The target is an SLH domain-containing protein from unclassified Candidatus Gracilibacteria, possibly a single domain of it.

Target sequence: MGITSRLEDNTTRQELVYMILAFLNKILKKNLNINNLKNAGVWNGQRPNDKVTGYEFTLMINKTKEVYKLK

Starting nanobody, numbered sequentially along the chain: QVQLVESGGGLVQAGGSLRLSCAASGRTDSSFTTGWFRQAQGKEREFVATIWDGGPLTYYTNSVKGRFTISRDDATNTVYLQMNSLKPEDTAIYYCAASTSFSFGFPTGPGDYDYWGQGTQVTVSS

Folding the sequences together gives this model.
């Protein structure tokens, strides 16, 4: 982890969703798209260019863990 | 396991443009981000720009915003750095680097990157 690889560095809601997709598809070998995450409730598709808050980050990560059975 | 080769450097007048290329080979499907760093003589290697593989997710250091554009051609596993409005202070050896470790956000530290090219010299004369 680099000293500037923190989420609060202007990451938007849509950017976080694409990063979650990259993890699920490249590491866990899922075959998912952004609509799959929306339908699963990981995000609602709104305010894609707003900066994600730490609270929203936690909620989206926890929902991702729940839906895809992750630790 | 990832090999990176930079090209496109050279000598250019201030105000001019260059496009750098970073061609990746090997196990490129394990890479999450590709970045550009530069090192001027007598200085530490500094972050320039990074791009996430497969998406339009880009991040730039402030001194190059509006002048440099990073892009990716997924079909050829090649990342580009378009450098416009070049200034003498952009003179440096430019390195591309790839990260195969997942992390949320944009990696801007050299320690965040696992694989490095050998560098290409960019010289901007006044």

Every structure and outcome below is a computer prediction rather than a measurement.

The first candidate changes the binder's phenylalanine 32 to methionine and leucine 57 to arginine, and it is a poorer predicted binder than the starting design. Originally, Phe32 in CDR1 rests against the target's Lys26 and Ile27, while Leu57 in CDR2 lies on the target's Glu15, Tyr18 and Met19. The candidate cannot be placed reliably, so its new contacts are unknown. Arginine might pair with a glutamate, but it would also bring charge to a largely nonpolar patch.

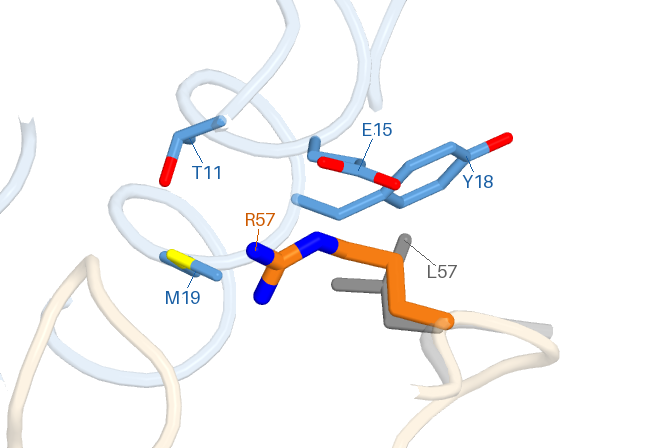
Leucine 57 to arginine, laid onto the earlier design's pose near the target's Glu15, Tyr18 and Met19, with the old side chain gray, the new one orange and target residues blue. Here and below, any dashes link polar atoms that lie close in one sampled model; only those that persist from model to model count as bonds in the text.

Changing phenylalanine 32 to threonine and phenylalanine 104 to isoleucine also comes out behind the starting design in the prediction. Phe104, in CDR3, sits among the target's Leu16, Met19, Ile20, Phe57 and Ile61, a hydrophobic pocket formed by helices. No dependable pose emerges for the candidate. Both replacements are smaller and branch close to the backbone, so they may fail to reach the surfaces that the rings covered.

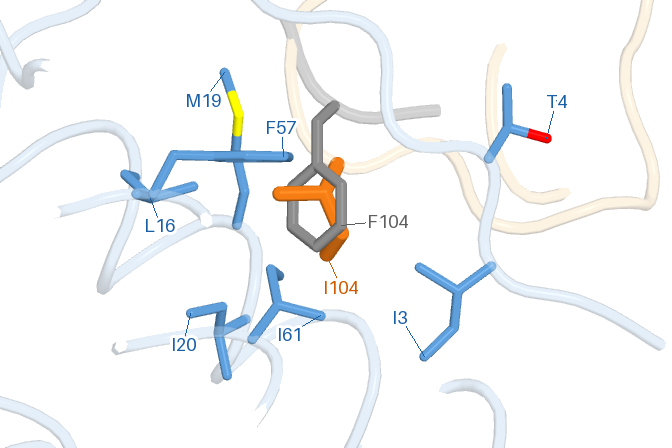
Phenylalanine 104 to isoleucine, with the target's Leu16, Met19, Ile20, Phe57 and Ile61.

Threonine 33 to valine, together with glycine 54 to alanine, is predicted to strengthen binding. Position 33 in CDR1 has no steady contact with the target before or after, and the new methyl group at position 54 in CDR2 only grazes the target's Ala22. Elsewhere, the binder's Asp29 gains a backbone hydrogen bond to the target's Lys26, and its Phe102 trades the target's Met19 for Ile27. The benefit may therefore come indirectly, from how the loops settle. Both substitutions are carried forward in the new running best.

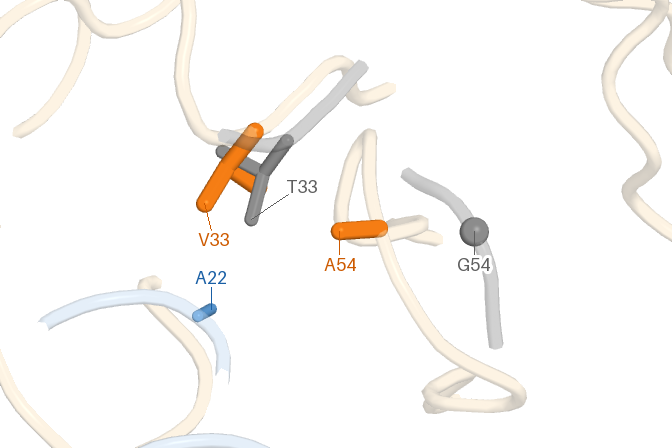
Glycine 54 to alanine and threonine 33 to valine, with the target's Ala22.

The next candidate takes tryptophan 52 to leucine and tyrosine 59 to serine, and scores far below the running best. In CDR2, Trp52 covers the target's Met19 and Ala22, and Tyr59 leans on the target's Asn10. With both rings gone, the model finds no convincing placement. A broad indole suits the shallow surface around an alanine, which leucine probably covers less well, although the loss of the tyrosine could matter too.

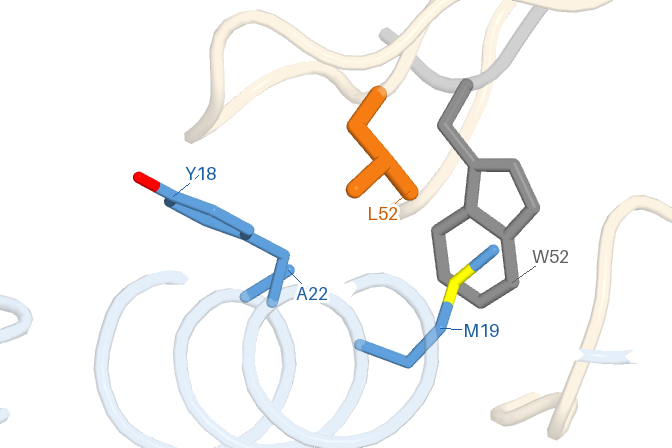
Tryptophan 52 to leucine, with the target's Tyr18, Met19 and Ala22.

Phenylalanine 32 to leucine, paired with threonine 108 to isoleucine, is predicted to be harmless but brings no clear gain. Leu32 keeps the contacts with the target's Lys26 and Ile27, suggesting that this site can accept a hydrophobic side chain without a ring. In CDR3, Ile108 presses against the target's Arg6, which threonine only brushed, while the binder's Asp112 loses its salt bridge to that arginine. The running best is unchanged.

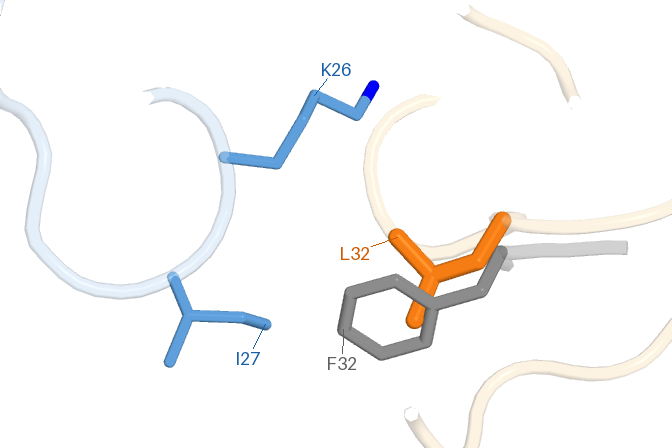
Phenylalanine 32 to leucine, with the target's Lys26 and Ile27.

Substituting phenylalanine 102 to tryptophan and phenylalanine 106 to valine gives a much poorer predicted binder. In the running best, these CDR3 rings occupy different patches: Phe102 meets the target's Ile3, Phe23 and Ile27, and Phe106 meets its Glu15 and Met19. The candidate's pose is too uncertain to read. Tryptophan could crowd the first patch and valine could leave the second uncovered, but their effects cannot be separated.

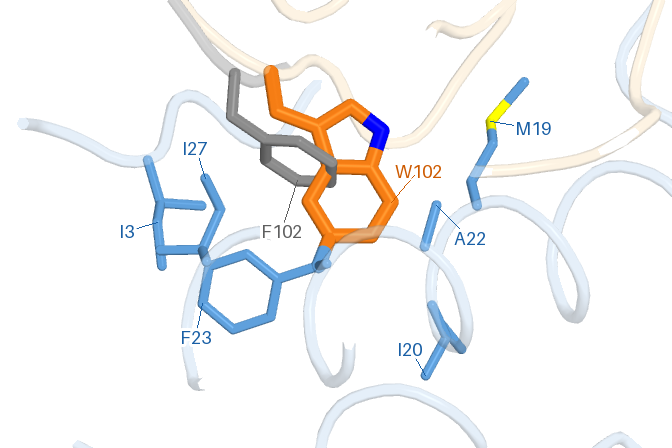
Phenylalanine 102 to tryptophan, with the target's Ile3, Met19, Phe23 and Ile27.

Leucine 57 to methionine with phenylalanine 104 to leucine is predicted to weaken binding. The binder's Met57 preserves the contacts with the target's Glu15, Tyr18 and Met19. Leu104 still reaches the target's Leu16, Met19 and Phe57, but lets go of Ile3, Ile20 and Ile61, and the binder's Phe102 shifts from the target's Ile27 to Met19. An incompletely filled pocket is the likeliest explanation, though the methionine may contribute.

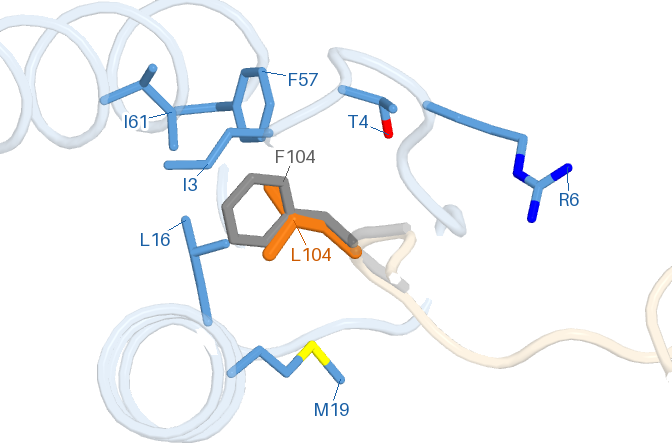
Phenylalanine 104 to leucine, with the target's Ile3, Leu16, Met19, Phe57 and Ile61.

A candidate combining phenylalanine 104 to tryptophan with aspartate 112 to tyrosine scores below the running best. Trp104 retains the pocket's helical residues and exchanges the target's Ile3 for Leu7. Tyr112, in CDR3, gives up the salt bridge to the target's Arg6 and makes no lasting contact in its place. The binder's Asp29 also loses its backbone hydrogen bond to the target's Lys26, so the larger ring may fit only by disturbing the binder's seating.

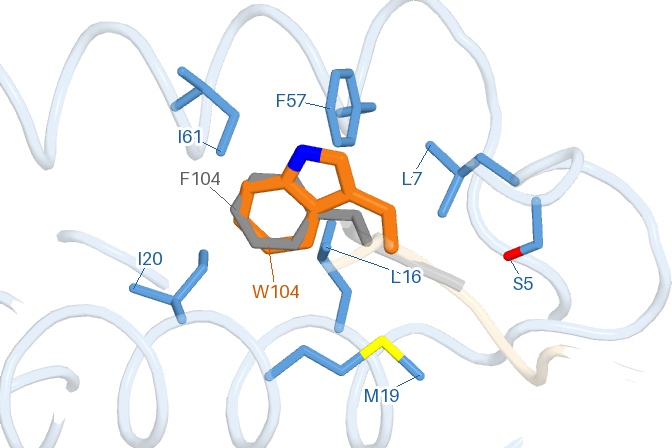
Phenylalanine 104 to tryptophan, with the target's Leu7, Leu16, Met19, Ile20, Phe57 and Ile61.

Threonine 28 to isoleucine and aspartate 112 to alanine come out about level with the running best in the prediction, and neither is kept. Position 28 in CDR1 only skims the target's Lys26 with either side chain. Ala112 abandons the salt bridge to the target's Arg6 at no evident cost. That ion pair therefore seems dispensable, as is common when surrounding water can satisfy both charges.

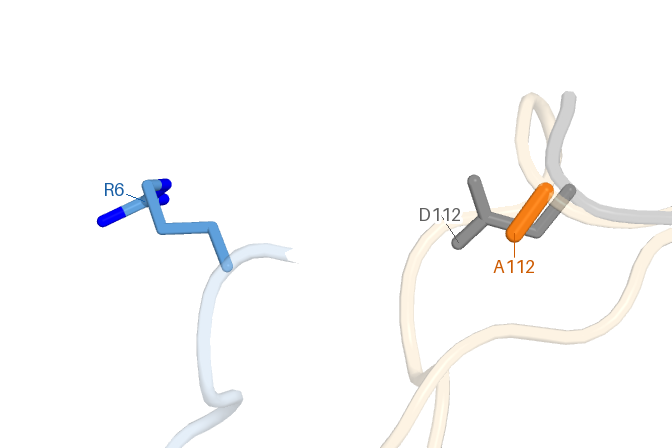
Aspartate 112 to alanine, with the target's Arg6.

Leucine 57 to phenylalanine, accompanied by tyrosine 59 to leucine, is predicted to be very harmful. The original CDR2 pair spans the target's Asn10, Glu15, Tyr18 and Met19, and the candidate has no trustworthy pose to compare with it. Both replacements are hydrophobic, so nonpolar character alone is apparently insufficient here. A rigid ring may fit poorly at position 57, or leucine may be too short at position 59.

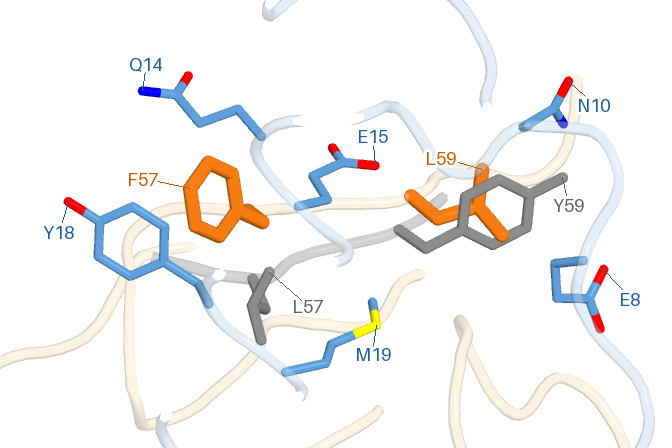
Leucine 57 to phenylalanine and tyrosine 59 to leucine, with the target's Asn10, Glu15, Tyr18 and Met19.

With leucine 57 to arginine and aspartate 112 to tyrosine, the candidate falls far behind in the prediction. The substitutions remove the leucine that lay on the target's Glu15, Tyr18 and Met19 and the aspartate that paired with its Arg6, and no reliable complex results. Since alanine was tolerated at position 112, the lost salt bridge is an unlikely cause. Suspicion falls on the arginine, although a bulky Tyr112 could carry its own penalty.

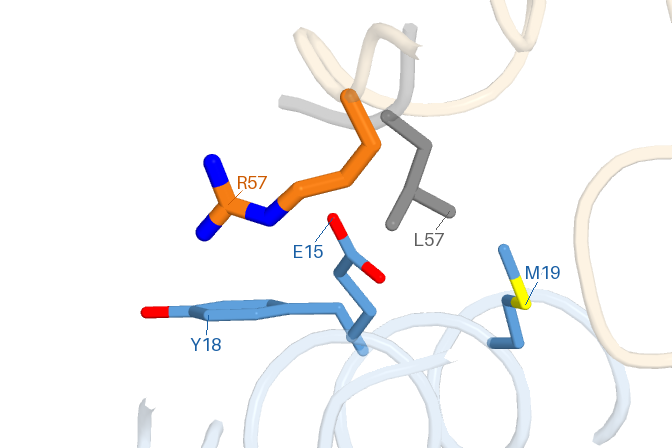
Leucine 57 to arginine, with the target's Glu15, Tyr18 and Met19.

Serine 31 to isoleucine plus valine 33 to arginine yields a better predicted binder. Ile31 in CDR1 keeps the serine's hydrogen bond to the target's Lys26, which runs through the backbone and so needs no hydroxyl. Arg33, like valine, makes no steady target contact. The binder's Phe102 moves from the target's Ile27 to Met19, and its Asp112 releases the target's Arg6. These contacts do not explain the gain. The candidate becomes the running best, with both substitutions retained.

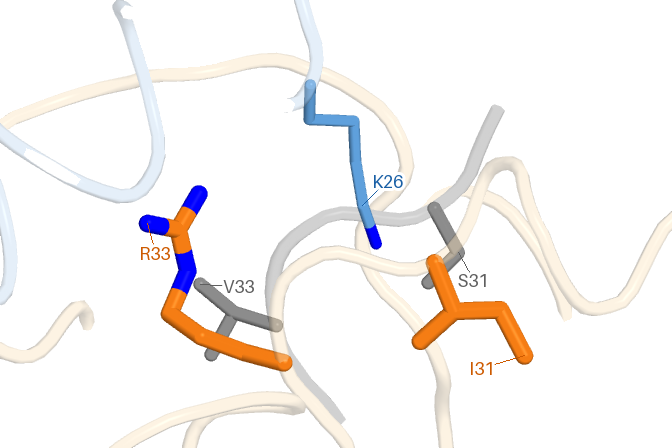
Serine 31 to isoleucine and valine 33 to arginine, with the target's Lys26.

Changing phenylalanine 32 to proline and phenylalanine 106 to isoleucine is predicted to weaken binding greatly. One ring had rested on the target's Lys26 and Ile27, the other on its Glu15 and Met19, and without them the binder's position is unresolved. Proline restricts the backbone and could distort CDR1, while isoleucine lacks the flat face that phenylalanine offers the target's helix. Either could account for the loss.

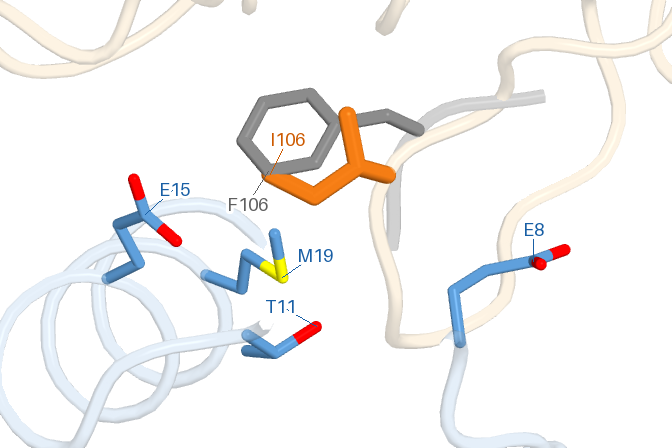
Phenylalanine 106 to isoleucine, with the target's Glu8, Thr11, Glu15 and Met19.

Phenylalanine 32 to methionine, now with glycine 105 to lysine, scores far below the running best. Met32 maintains the contacts with the target's Lys26 and Ile27. In CDR3, Gly105 had lightly approached the target's Glu8, Thr11 and Met19, whereas lysine settles against Glu8 alone. The binder's Ala54 and Phe102 both gain contact with the target's Ala22, so lost packing is no obvious explanation. The loop may need glycine's small size or backbone freedom, but the methionine cannot be excluded.

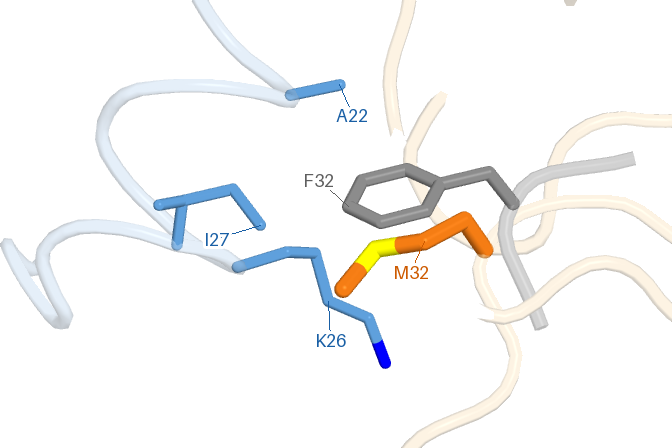
Phenylalanine 32 to methionine, with the target's Ala22, Lys26 and Ile27.

Aspartate 53 to alanine and phenylalanine 106 to methionine together make a far poorer predicted binder. Asp53 in CDR2 had formed a salt bridge with the target's Lys26, and Phe106 had covered the target's Glu15 and Met19. The candidate cannot be positioned with any assurance. Alanine removes the charge partner of a lysine that CDR1 also grips, and methionine replaces a rigid ring with a flexible chain, so both are plausible causes.

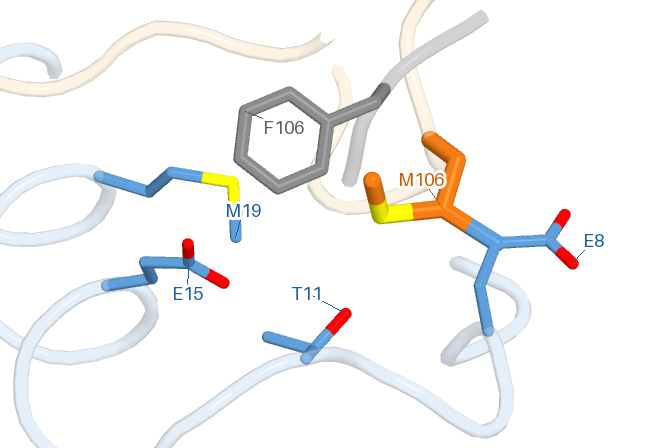
Phenylalanine 106 to methionine, with the target's Glu8, Thr11, Glu15 and Met19.

Arginine 33 to valine, combined with phenylalanine 106 to tyrosine, comes out ahead in the prediction. Position 33 still has no steady contact. Tyr106 keeps the ring against the target's Glu15 and Met19, extends to Asn10 and adds a hydrogen bond to Glu15, as suits a hydroxyl beside a carboxylate. The binder's Tyr59 regains the target's Asn10, its Phe102 picks up the target's Met1, and its Ser103 hydrogen-bonds to the backbone of the target's Gly2. Tyrosine is the likelier source of the gain, though it is not tested alone. Both substitutions enter the running best.

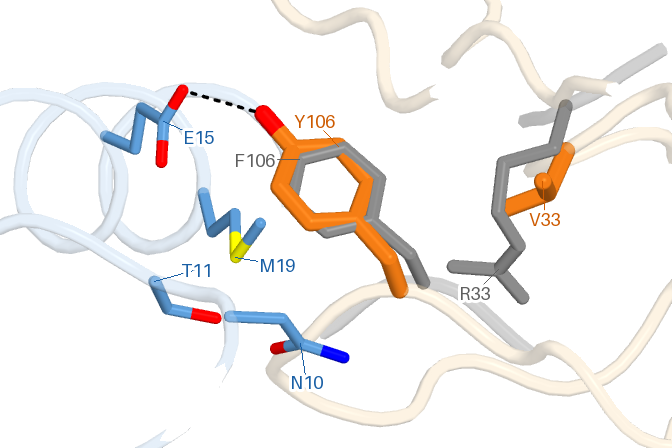
Phenylalanine 106 to tyrosine and arginine 33 to valine, with the target's Asn10, Thr11, Glu15 and Met19.

Serine 30 to threonine with glycine 55 to serine is predicted to be strongly harmful. Thr30 in CDR1 loses a faint contact with the target's Lys26, and Ser55 in CDR2 grazes the target's Tyr18 just as glycine did. Further off, the binder's Ile31 loses its hydrogen bond to the target's Lys26, and its Tyr59 and Phe102 part from the target's Asn10 and Met1, respectively. Such scattered losses suggest that small additions at the rim can alter loop shape and unsettle the whole interface.

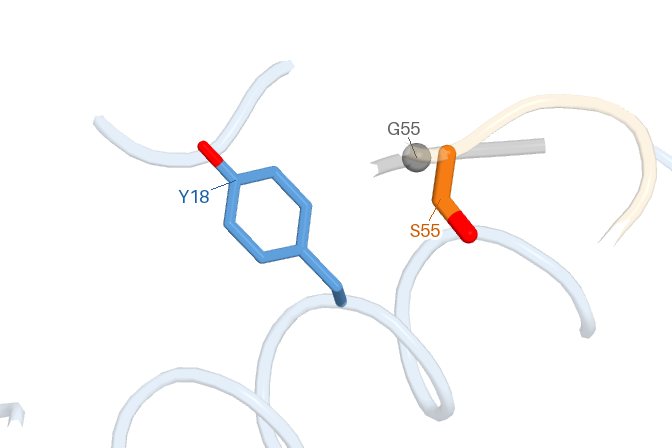
Glycine 55 to serine, with the target's Tyr18.

Phenylalanine 104 to leucine and tyrosine 106 to methionine leave the candidate far behind in the prediction. In the running best, Phe104 fills the hydrophobic pocket, touches the target's Met1 and Ile3, and forms backbone-to-backbone hydrogen bonds with the target's Gly2 and Thr4. Tyr106 provides both packing and the hydrogen bond to the target's Glu15. No credible pose survives their replacement, consistent with the earlier candidates that lost either ring.

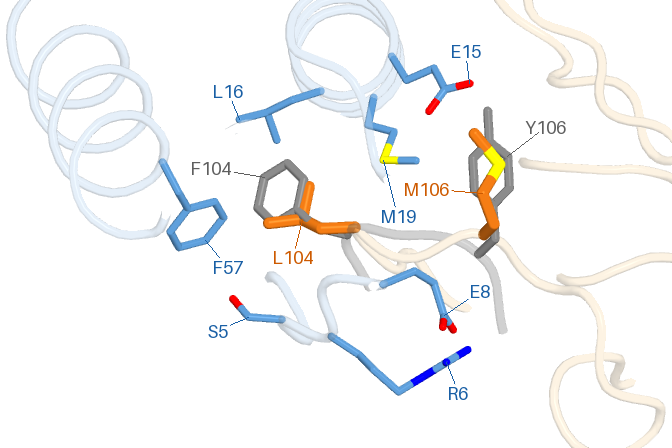
Phenylalanine 104 to leucine and tyrosine 106 to methionine, with the target's Glu15, Leu16, Met19 and Phe57.

The best design overall carries serine 31 to isoleucine, threonine 33 to valine, glycine 54 to alanine and phenylalanine 106 to tyrosine. It is a far better predicted binder than the starting nanobody, and its interface is modelled with confidence.

Final sequence: QVQLVESGGGLVQAGGSLRLSCAASGRTDSIFVTGWFRQAQGKEREFVATIWDAGPLTYYTNSVKGRFTISRDDATNTVYLQMNSLKPEDTAIYYCAASTSFSFGYPTGPGDYDYWGQGTQVTVSS

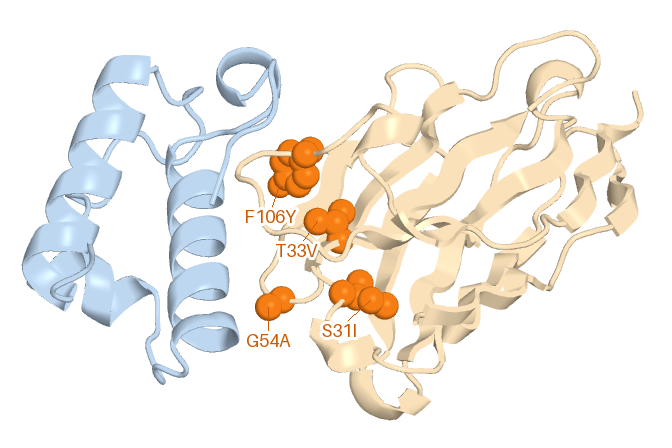
The whole final complex, with the target pale blue, the binder pale orange and the side chains that differ from the start as orange spheres.

The predictions favor a binder that covers the helical surface around the target's Met19 with well-fitted hydrophobic side chains. In CDR3, this means phenylalanine at position 104 for the pocket, phenylalanine at 102 against the target's Phe23, and an aromatic ring at 106, preferably tyrosine to bond with the target's Glu15. The binder's Ser103 and the backbone of its Phe104 hold the target's N-terminal loop through hydrogen bonds. In CDR2, the favored arrangement keeps Trp52, Leu57 and Tyr59, with Pro56 on the target's Tyr18 and an acidic residue at 53 facing the target's Lys26. CDR1 secures that lysine through backbone hydrogen bonds from positions 29 and 31 and a hydrophobic side chain at 32, where phenylalanine or leucine serves.

Because substitutions come in pairs, the cautions attached to single positions are inferences. The predictions disfavor resizing Phe104, removing the ring at 106, placing charge or a ring at 57, and replacing the binder's glycines at 55 and 105. They give little reason to pursue the salt bridge to the target's Arg6.